Engineer: The target is a Gp49-like PF05973 family protein from Bacteroidales.

Target sequence: MDEQIREIFYSEDYESFYSMLNVRQQEKYDYVEHIIKTQRIVNSKFIKKIEGSEFYEARISVGSDEYRTIVFAINASNFVDCSQVLFLNSFLKKDKKQYKKEVRKAEKLIEKYLED

Starting nanobody, numbered sequentially along the chain: QVQLVESGGGLVQAGDSLRLSCAASGRASGALSMAWFRQAPGKEREFVAAINGITRSTYYADSVRGRFTISKDNAKNTVNLRMNSLKSEDTAIYYCAAGHETKLRLLSLEEKYSYWGQGTQVTVSS

A model of the two together, with the target as the first chain:
Amino acid sequence: MDEQIREIFYSEDYESFYSMLNVRQQEKYDYVEHIIKTQRIVNSKFIKKIEGSEFYEARISVGSDEYRTIVFAINASNFVDCSQVLFLNSFLKKDKKQYKKEVRKAEKLIEKYLED
Amino acid sequence: QVQLVESGGGLVQAGDSLRLSCAASGRASGALSMAWFRQAPGKEREFVAAINGITRSTYYADSVRGRFTISKDNAKNTVNLRMNSLKSEDTAIYYCAAGHETKLRLLSLEEKYSYWGQGTQVTVSS
């Protein structure tokens, strides 16, 4: 039985992107969200640390398309011990230049959400 | 489908305490902020209290500061409003709201909330 061990918060940018997805895409996103909520050790096919940053990437496959969500582990030094995560921005992965741009966007977004 | 449901309203006497609860479900459960607003008969809806879901910092309207306490129960996806020292001017329909804004001073703005409950009546008799 799947018991939730992590709470997920959604940024406005994430929810905007999610709302434009079709039903099949949303189902895949929901599945990865469920995995993140319920598994202490999350397989690297779903979540990986982004080297050189404070973020993780959630990985969502829909057919041949590879989607990414930039994720922040709130008040935790690693994902295993994290009980709260913030989903910042999401995108269809294209190339390294676009990816770097999305990580920089996440850096700006996190400042907005961690400040009162 | 309703994603925020208020409960706990009722009729009480001045000086009494009351606790409102708001249960979040669906996409609303991932909201970054939650708030209470209220609307008294013949008046515009006004801000009462808000909580930042990440930092758990709170913000209160001056009229309720020191008497009301907003809190969030993460395990139940609920936000509560504990109302002490109730006055007749607290009589209103109380609405739960949820949204994505986290700046405390902006949490008093209704347009920052995407989800709204149907409201629960609080009546304070003198």

Analyst: Every structure and binding effect discussed here is computed rather than measured.

Engineer: What happens with lysine in place of Leu104, in the binder's CDR3?

Analyst: Predicted binding is essentially unchanged. Leucine rests against the target's Asp116, whereas lysine only grazes it and forms no salt bridge. Binder Thr102 also loses its hydrogen bond to the target's Lys112 backbone. Neither contact seems essential, and the starting design remains the parent sequence.

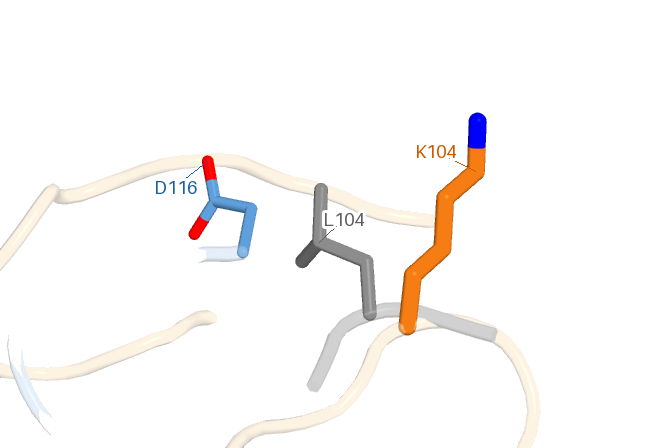
Lysine (orange) in place of Leu104 (gray), with the target's Asp116 (blue). In every panel, a dashed line is a polar contact in that particular model; some don't hold up in repeat predictions, and the text doesn't count them.

Engineer: And isoleucine in place of Thr102, in the same loop?

Analyst: Predicted affinity falls. Isoleucine lies against the target's Tyr113 but has no hydroxyl to bond with the Lys112 backbone. In CDR2, binder Asn52 and Thr55 also lose their hydrogen bonds to target Asp116. Since the previous candidate tolerates losing the Lys112 bond, this wider disturbance may matter more.

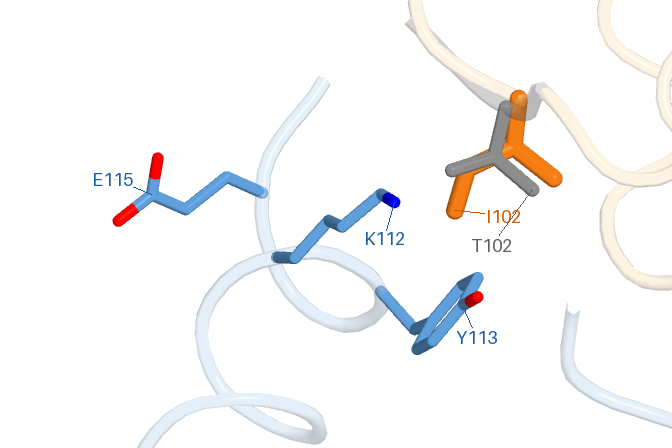
Isoleucine in place of Thr102, with target Lys112, Tyr113 and Glu115.

Engineer: How about phenylalanine in place of Ser57, in CDR2?

Analyst: That is predicted to be deleterious. Serine hydrogen-bonds to target Asp116, while the ring hardly reaches it, and binder Asn52 and Thr55 let go of that residue too. A bulky, nonpolar group probably suits this carboxylate less well than a small hydroxyl does.

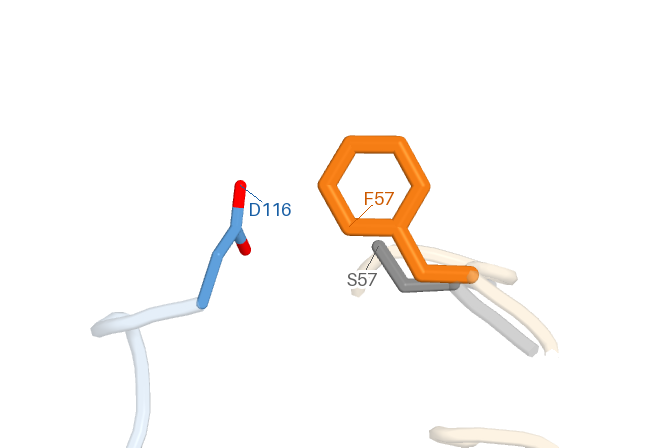
Phenylalanine in place of Ser57, with target Asp116.

Engineer: Take two CDR2 mutations together: aspartate in place of Asn52 and threonine in place of Ile54.

Analyst: This candidate is a much poorer predicted binder. Aspartate gives up asparagine's hydrogen bond to target Asp116, plausibly because like charges repel, and binder Thr55 detaches from it as well. Threonine keeps isoleucine's contact with target Phe9 but not with Ile74. New CDR3 bonds to the target's backbone do not compensate, and either mutation could be responsible.

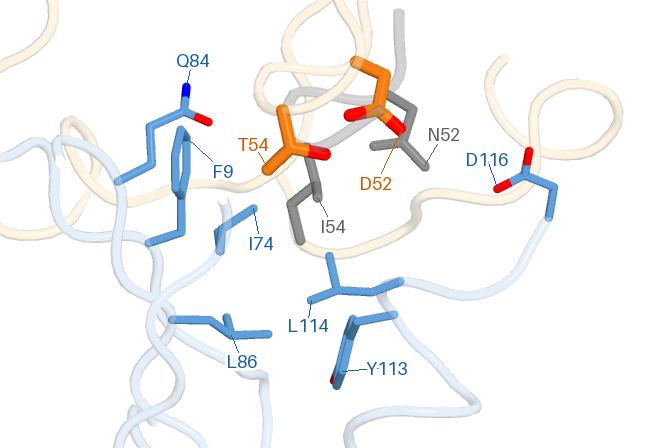
Aspartate in place of Asn52 and threonine in place of Ile54, with target Phe9, Ile74 and Asp116.

Engineer: In CDR1, what about histidine in place of Arg27 with aspartate in place of Leu32?

Analyst: Predicted binding is greatly reduced, and the binder cannot be placed reliably. In the parent sequence, Arg27 lies on target Tyr10 and Tyr18 and forms salt bridges with Glu15, Asp30 and Glu33. Binder Leu32 sits among target Phe9, Tyr10 and Tyr113. Burying a charge among those rings is likely costly, though the pair does not isolate that effect.

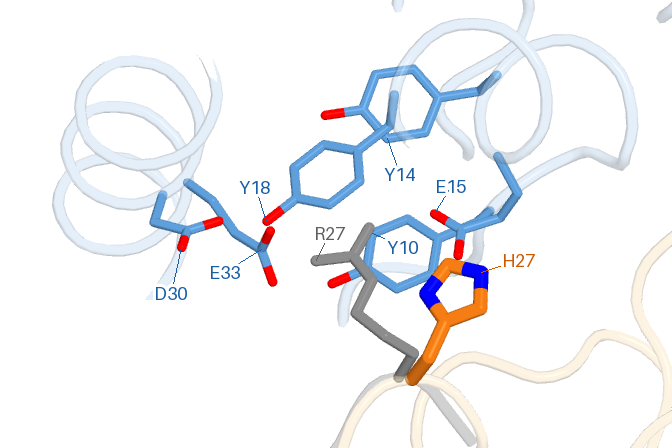
Histidine in place of Arg27, laid onto the parent sequence's pose, with target Tyr10, Glu15, Tyr18, Asp30 and Glu33.

Engineer: What does tyrosine in place of Leu32 do alone?

Analyst: Predicted affinity falls sharply. Tyrosine touches target Tyr113 and hydrogen-bonds to its backbone, but abandons leucine's packing on Phe9 and Tyr10. The site appears to prefer a compact hydrophobic side chain to a larger or charged one.

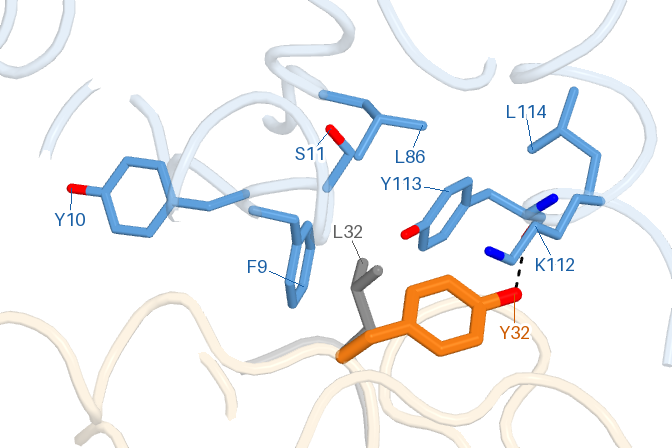
Tyrosine in place of Leu32, with target Phe9, Tyr10 and Tyr113.

Engineer: Next is lysine in place of Gly30, in CDR1, with arginine in place of Ser57.

Analyst: The pair is predicted to be strongly deleterious, with no dependable binding pose. Gly30 normally makes a backbone-to-backbone hydrogen bond with target Tyr10, and Ser57 bonds to target Asp116. Long side chains may crowd either close approach, even where the charge looks complementary, but their effects cannot be separated.

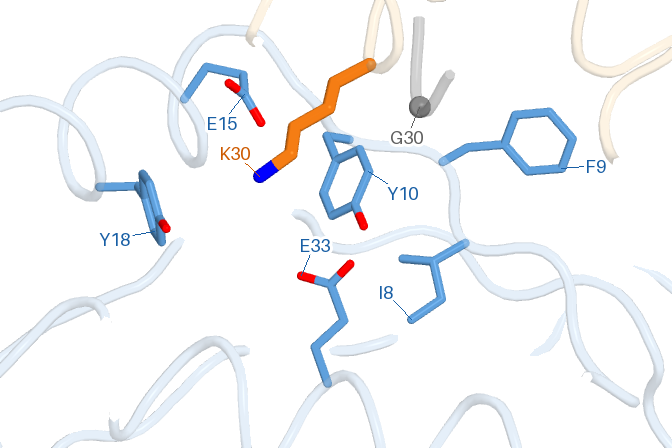
Lysine in place of Gly30, with target Ile8, Phe9, Tyr10 and Glu33.

Engineer: And leucine in place of Ala31, also in CDR1?

Analyst: Predicted binding is again much reduced, and the pose is uncertain. Alanine only brushes target Phe9, so its contacts do not explain the loss. The loop may simply lack room for leucine beside the target's strand.

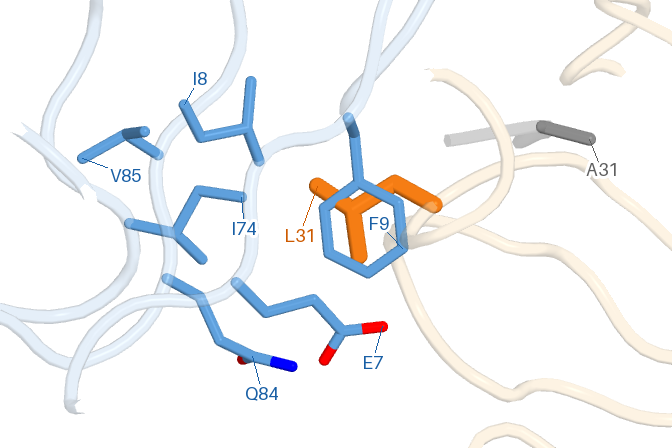
Leucine in place of Ala31, laid onto the parent sequence's pose, with target Ile8, Phe9 and Gln84.

Engineer: Back in CDR2, how does leucine in place of Gly53 fare with threonine in place of Ser57?

Analyst: Predicted binding is improved. Glycine scarcely meets target Phe9 and Gln84, whereas leucine packs against Phe9. Threonine keeps serine's hydrogen bond to target Asp116 and adds packing, while binder Thr55 reaches target Leu114. These gains seem to outweigh the loss of binder Ile54's contact with target Ile74 and of the Lys112 backbone bond. Neither mutation can take sole credit, and both enter the parent sequence.

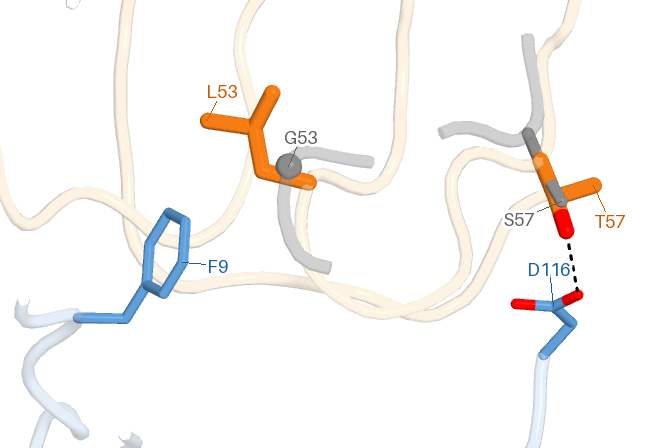
Leucine in place of Gly53 and threonine in place of Ser57, with target Phe9 and Asp116.

Engineer: On that background, what about serine in place of Asn52 and tryptophan in place of Ile54?

Analyst: The result is a poorer predicted binder. Tryptophan leaves target Phe9 and spreads over Ile74, Leu86, Tyr113 and Leu114. Serine finds no stable partner, and the hydrogen bonds from binder positions 52 and 55 to target Asp116 disappear. Broader hydrophobic contact is not enough here, although which mutation does the harm is unresolved.

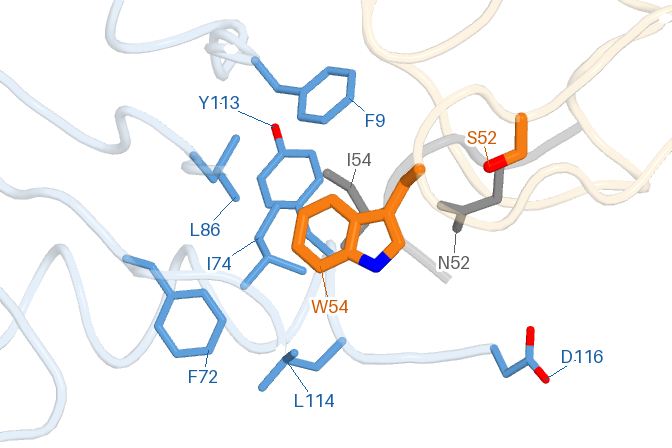
Serine in place of Asn52 and tryptophan in place of Ile54, with target Phe9, Ile74, Leu86, Tyr113 and Asp116.

Engineer: What about glutamine in place of Gly30?

Analyst: Predicted affinity drops steeply. The backbone bond to target Tyr10 survives and glutamine adds packing there, but binder Arg27 loses its salt bridges to target Glu15 and Glu33. Perhaps a side chain at position 30 distorts CDR1, which would also fit the lysine candidate.

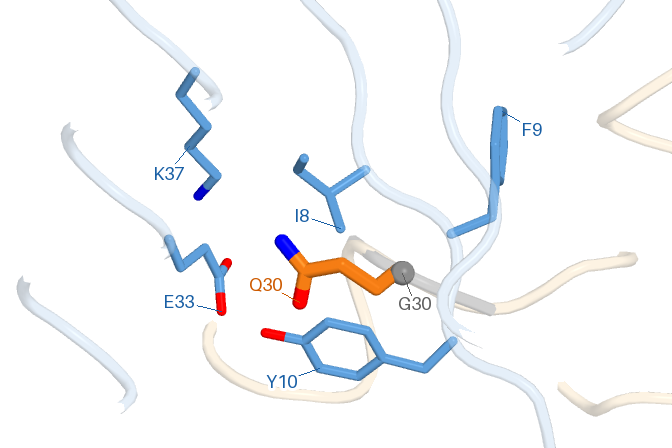
Glutamine in place of Gly30, with target Phe9, Tyr10 and Glu33.

Engineer: And leucine in place of Arg27?

Analyst: This mutation is predicted to be beneficial. Leucine gives up the salt bridges to target Glu15 and Glu33, keeps the packing on Tyr10 and Tyr18, and lies against Glu15. Covering those rings may be worth more than exposed charge pairs, which compete with water.

CDR2 adjusts too. Binder Ile54 regains target Ile74 and bonds to Gln84 through its backbone, and binder Arg56 pairs with target Glu7. Some contacts go, including binder Asn52's bond to target Asp116 and binder Leu32's packing on target Tyr10. Leu27 joins the parent sequence.

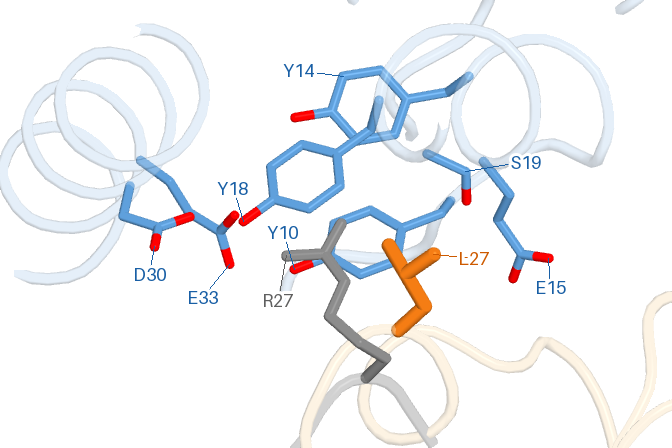
Leucine in place of Arg27, with target Tyr10, Glu15, Tyr18 and Glu33.

Engineer: Suppose we have arginine in place of Leu27 again, now with serine in place of Leu53.

Analyst: Predicted binding is greatly reduced. Arginine restores its salt bridges, and serine packs on target Phe9, which Leu53 only skims in the current parent sequence. However, the binder's new links to target Gln84 and Glu7 vanish, as does the hydrogen bond from binder His100 to target Glu15. Undoing Leu27 probably accounts for some of the loss, while serine's share is unknown.

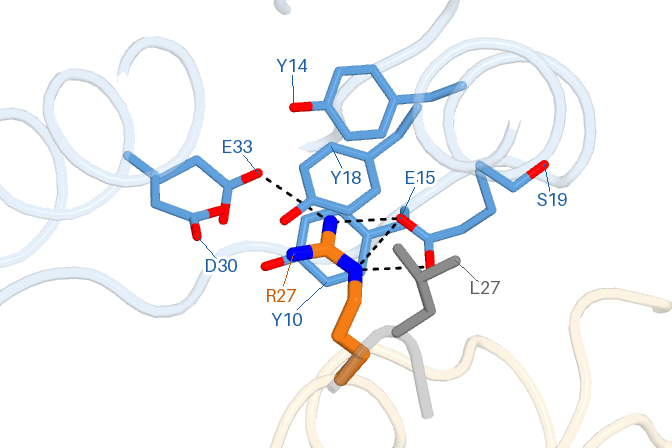
Arginine in place of Leu27, with target Tyr10, Glu15, Tyr18, Asp30 and Glu33.

Engineer: What does phenylalanine in place of Arg56 do, in CDR2?

Analyst: Predicted affinity falls. The salt bridge to target Glu7 is gone and the ring finds no lasting contact, while binder Lys103 loses its packing on target Asp116. This charge pair, at least, appears useful.

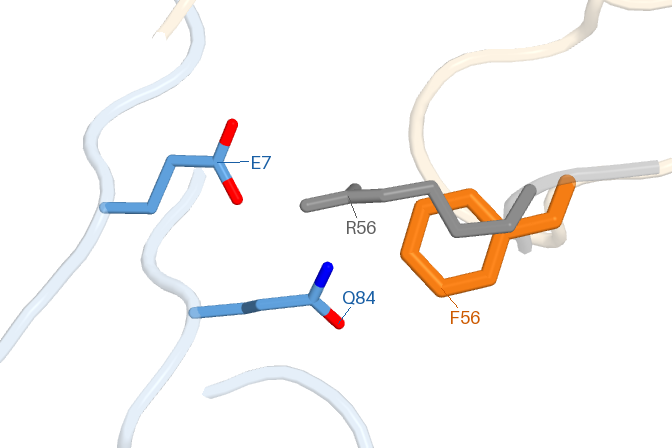
Phenylalanine in place of Arg56, with target Glu7 and Gln84.

Engineer: And tryptophan in place of His100, in CDR3?

Analyst: It is predicted to be highly deleterious, leaving no trustworthy pose. Histidine hydrogen-bonds to the target's Tyr10 backbone and to Glu15 while nestling against Ser11 and Glu12. Tryptophan is probably too large for this polar niche and unable to reproduce those bonds.

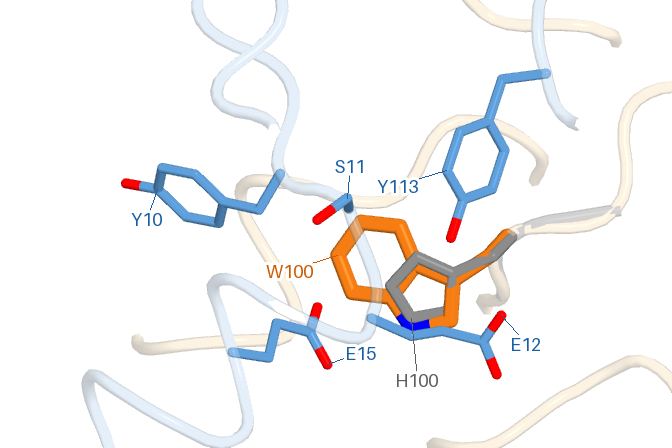
Tryptophan in place of His100, laid onto the parent sequence's pose, with target Tyr10, Ser11, Glu12 and Glu15.

Engineer: How about leucine in place of Ala31 together with arginine in place of Tyr115, in CDR3?

Analyst: That candidate is a far poorer predicted binder. Arginine trades tyrosine's packing and hydrogen bond with target Glu15 for a salt bridge, and leucine makes only glancing contact with target Phe9 and Glu15. Leu31 alone is predicted to be very damaging in an earlier background, so arginine need not be the cause.

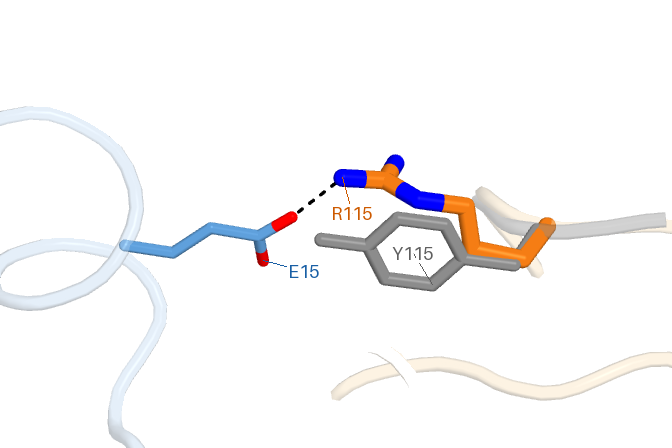
Arginine in place of Tyr115, with target Glu15.

Engineer: Which design comes out best overall?

Analyst: The one with leucine in place of Arg27, leucine in place of Gly53 and threonine in place of Ser57. Its predicted binding is greatly improved over the start, and its interface is modelled with confidence.

Final sequence: QVQLVESGGGLVQAGDSLRLSCAASGLASGALSMAWFRQAPGKEREFVAAINLITRTTYYADSVRGRFTISKDNAKNTVNLRMNSLKSEDTAIYYCAAGHETKLRLLSLEEKYSYWGQGTQVTVSS

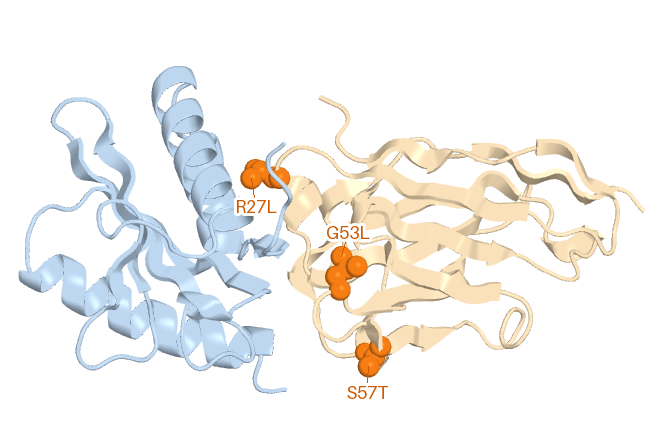
The final complex, with the target pale blue, the binder pale orange and the side chains that differ from the start as orange spheres.

Engineer: So what does this target want from a binder?

Analyst: The predictions favor compact hydrophobic side chains on its aromatic surface: binder Leu27 on target Tyr10 and Tyr18, binder Leu32 on target Phe9 and Tyr113, and binder Ile54 on target Phe9 and Ile74. They favor keeping binder Gly30 and Ala31 small, where CDR1 meets the target's backbone at Tyr10.

Polar partners complete the modelled interface. The binder's His100 and Tyr115 bond to target Glu15, its Thr102 to the target's Tyr113 backbone, its Arg56 and framework Lys72 to target Glu7, and its Lys103 to target Asp116. Binder Leu53 and Thr57 are favored as a pair, with position 57 best kept small and hydroxyl-bearing.

The predictions argue against added bulk at binder positions 30, 31, 32 and 100, and against phenylalanine at 56 or 57. They also caution against chasing salt bridges for their own sake: at position 27, leucine gives higher predicted affinity than arginine, despite the acidic target residues nearby.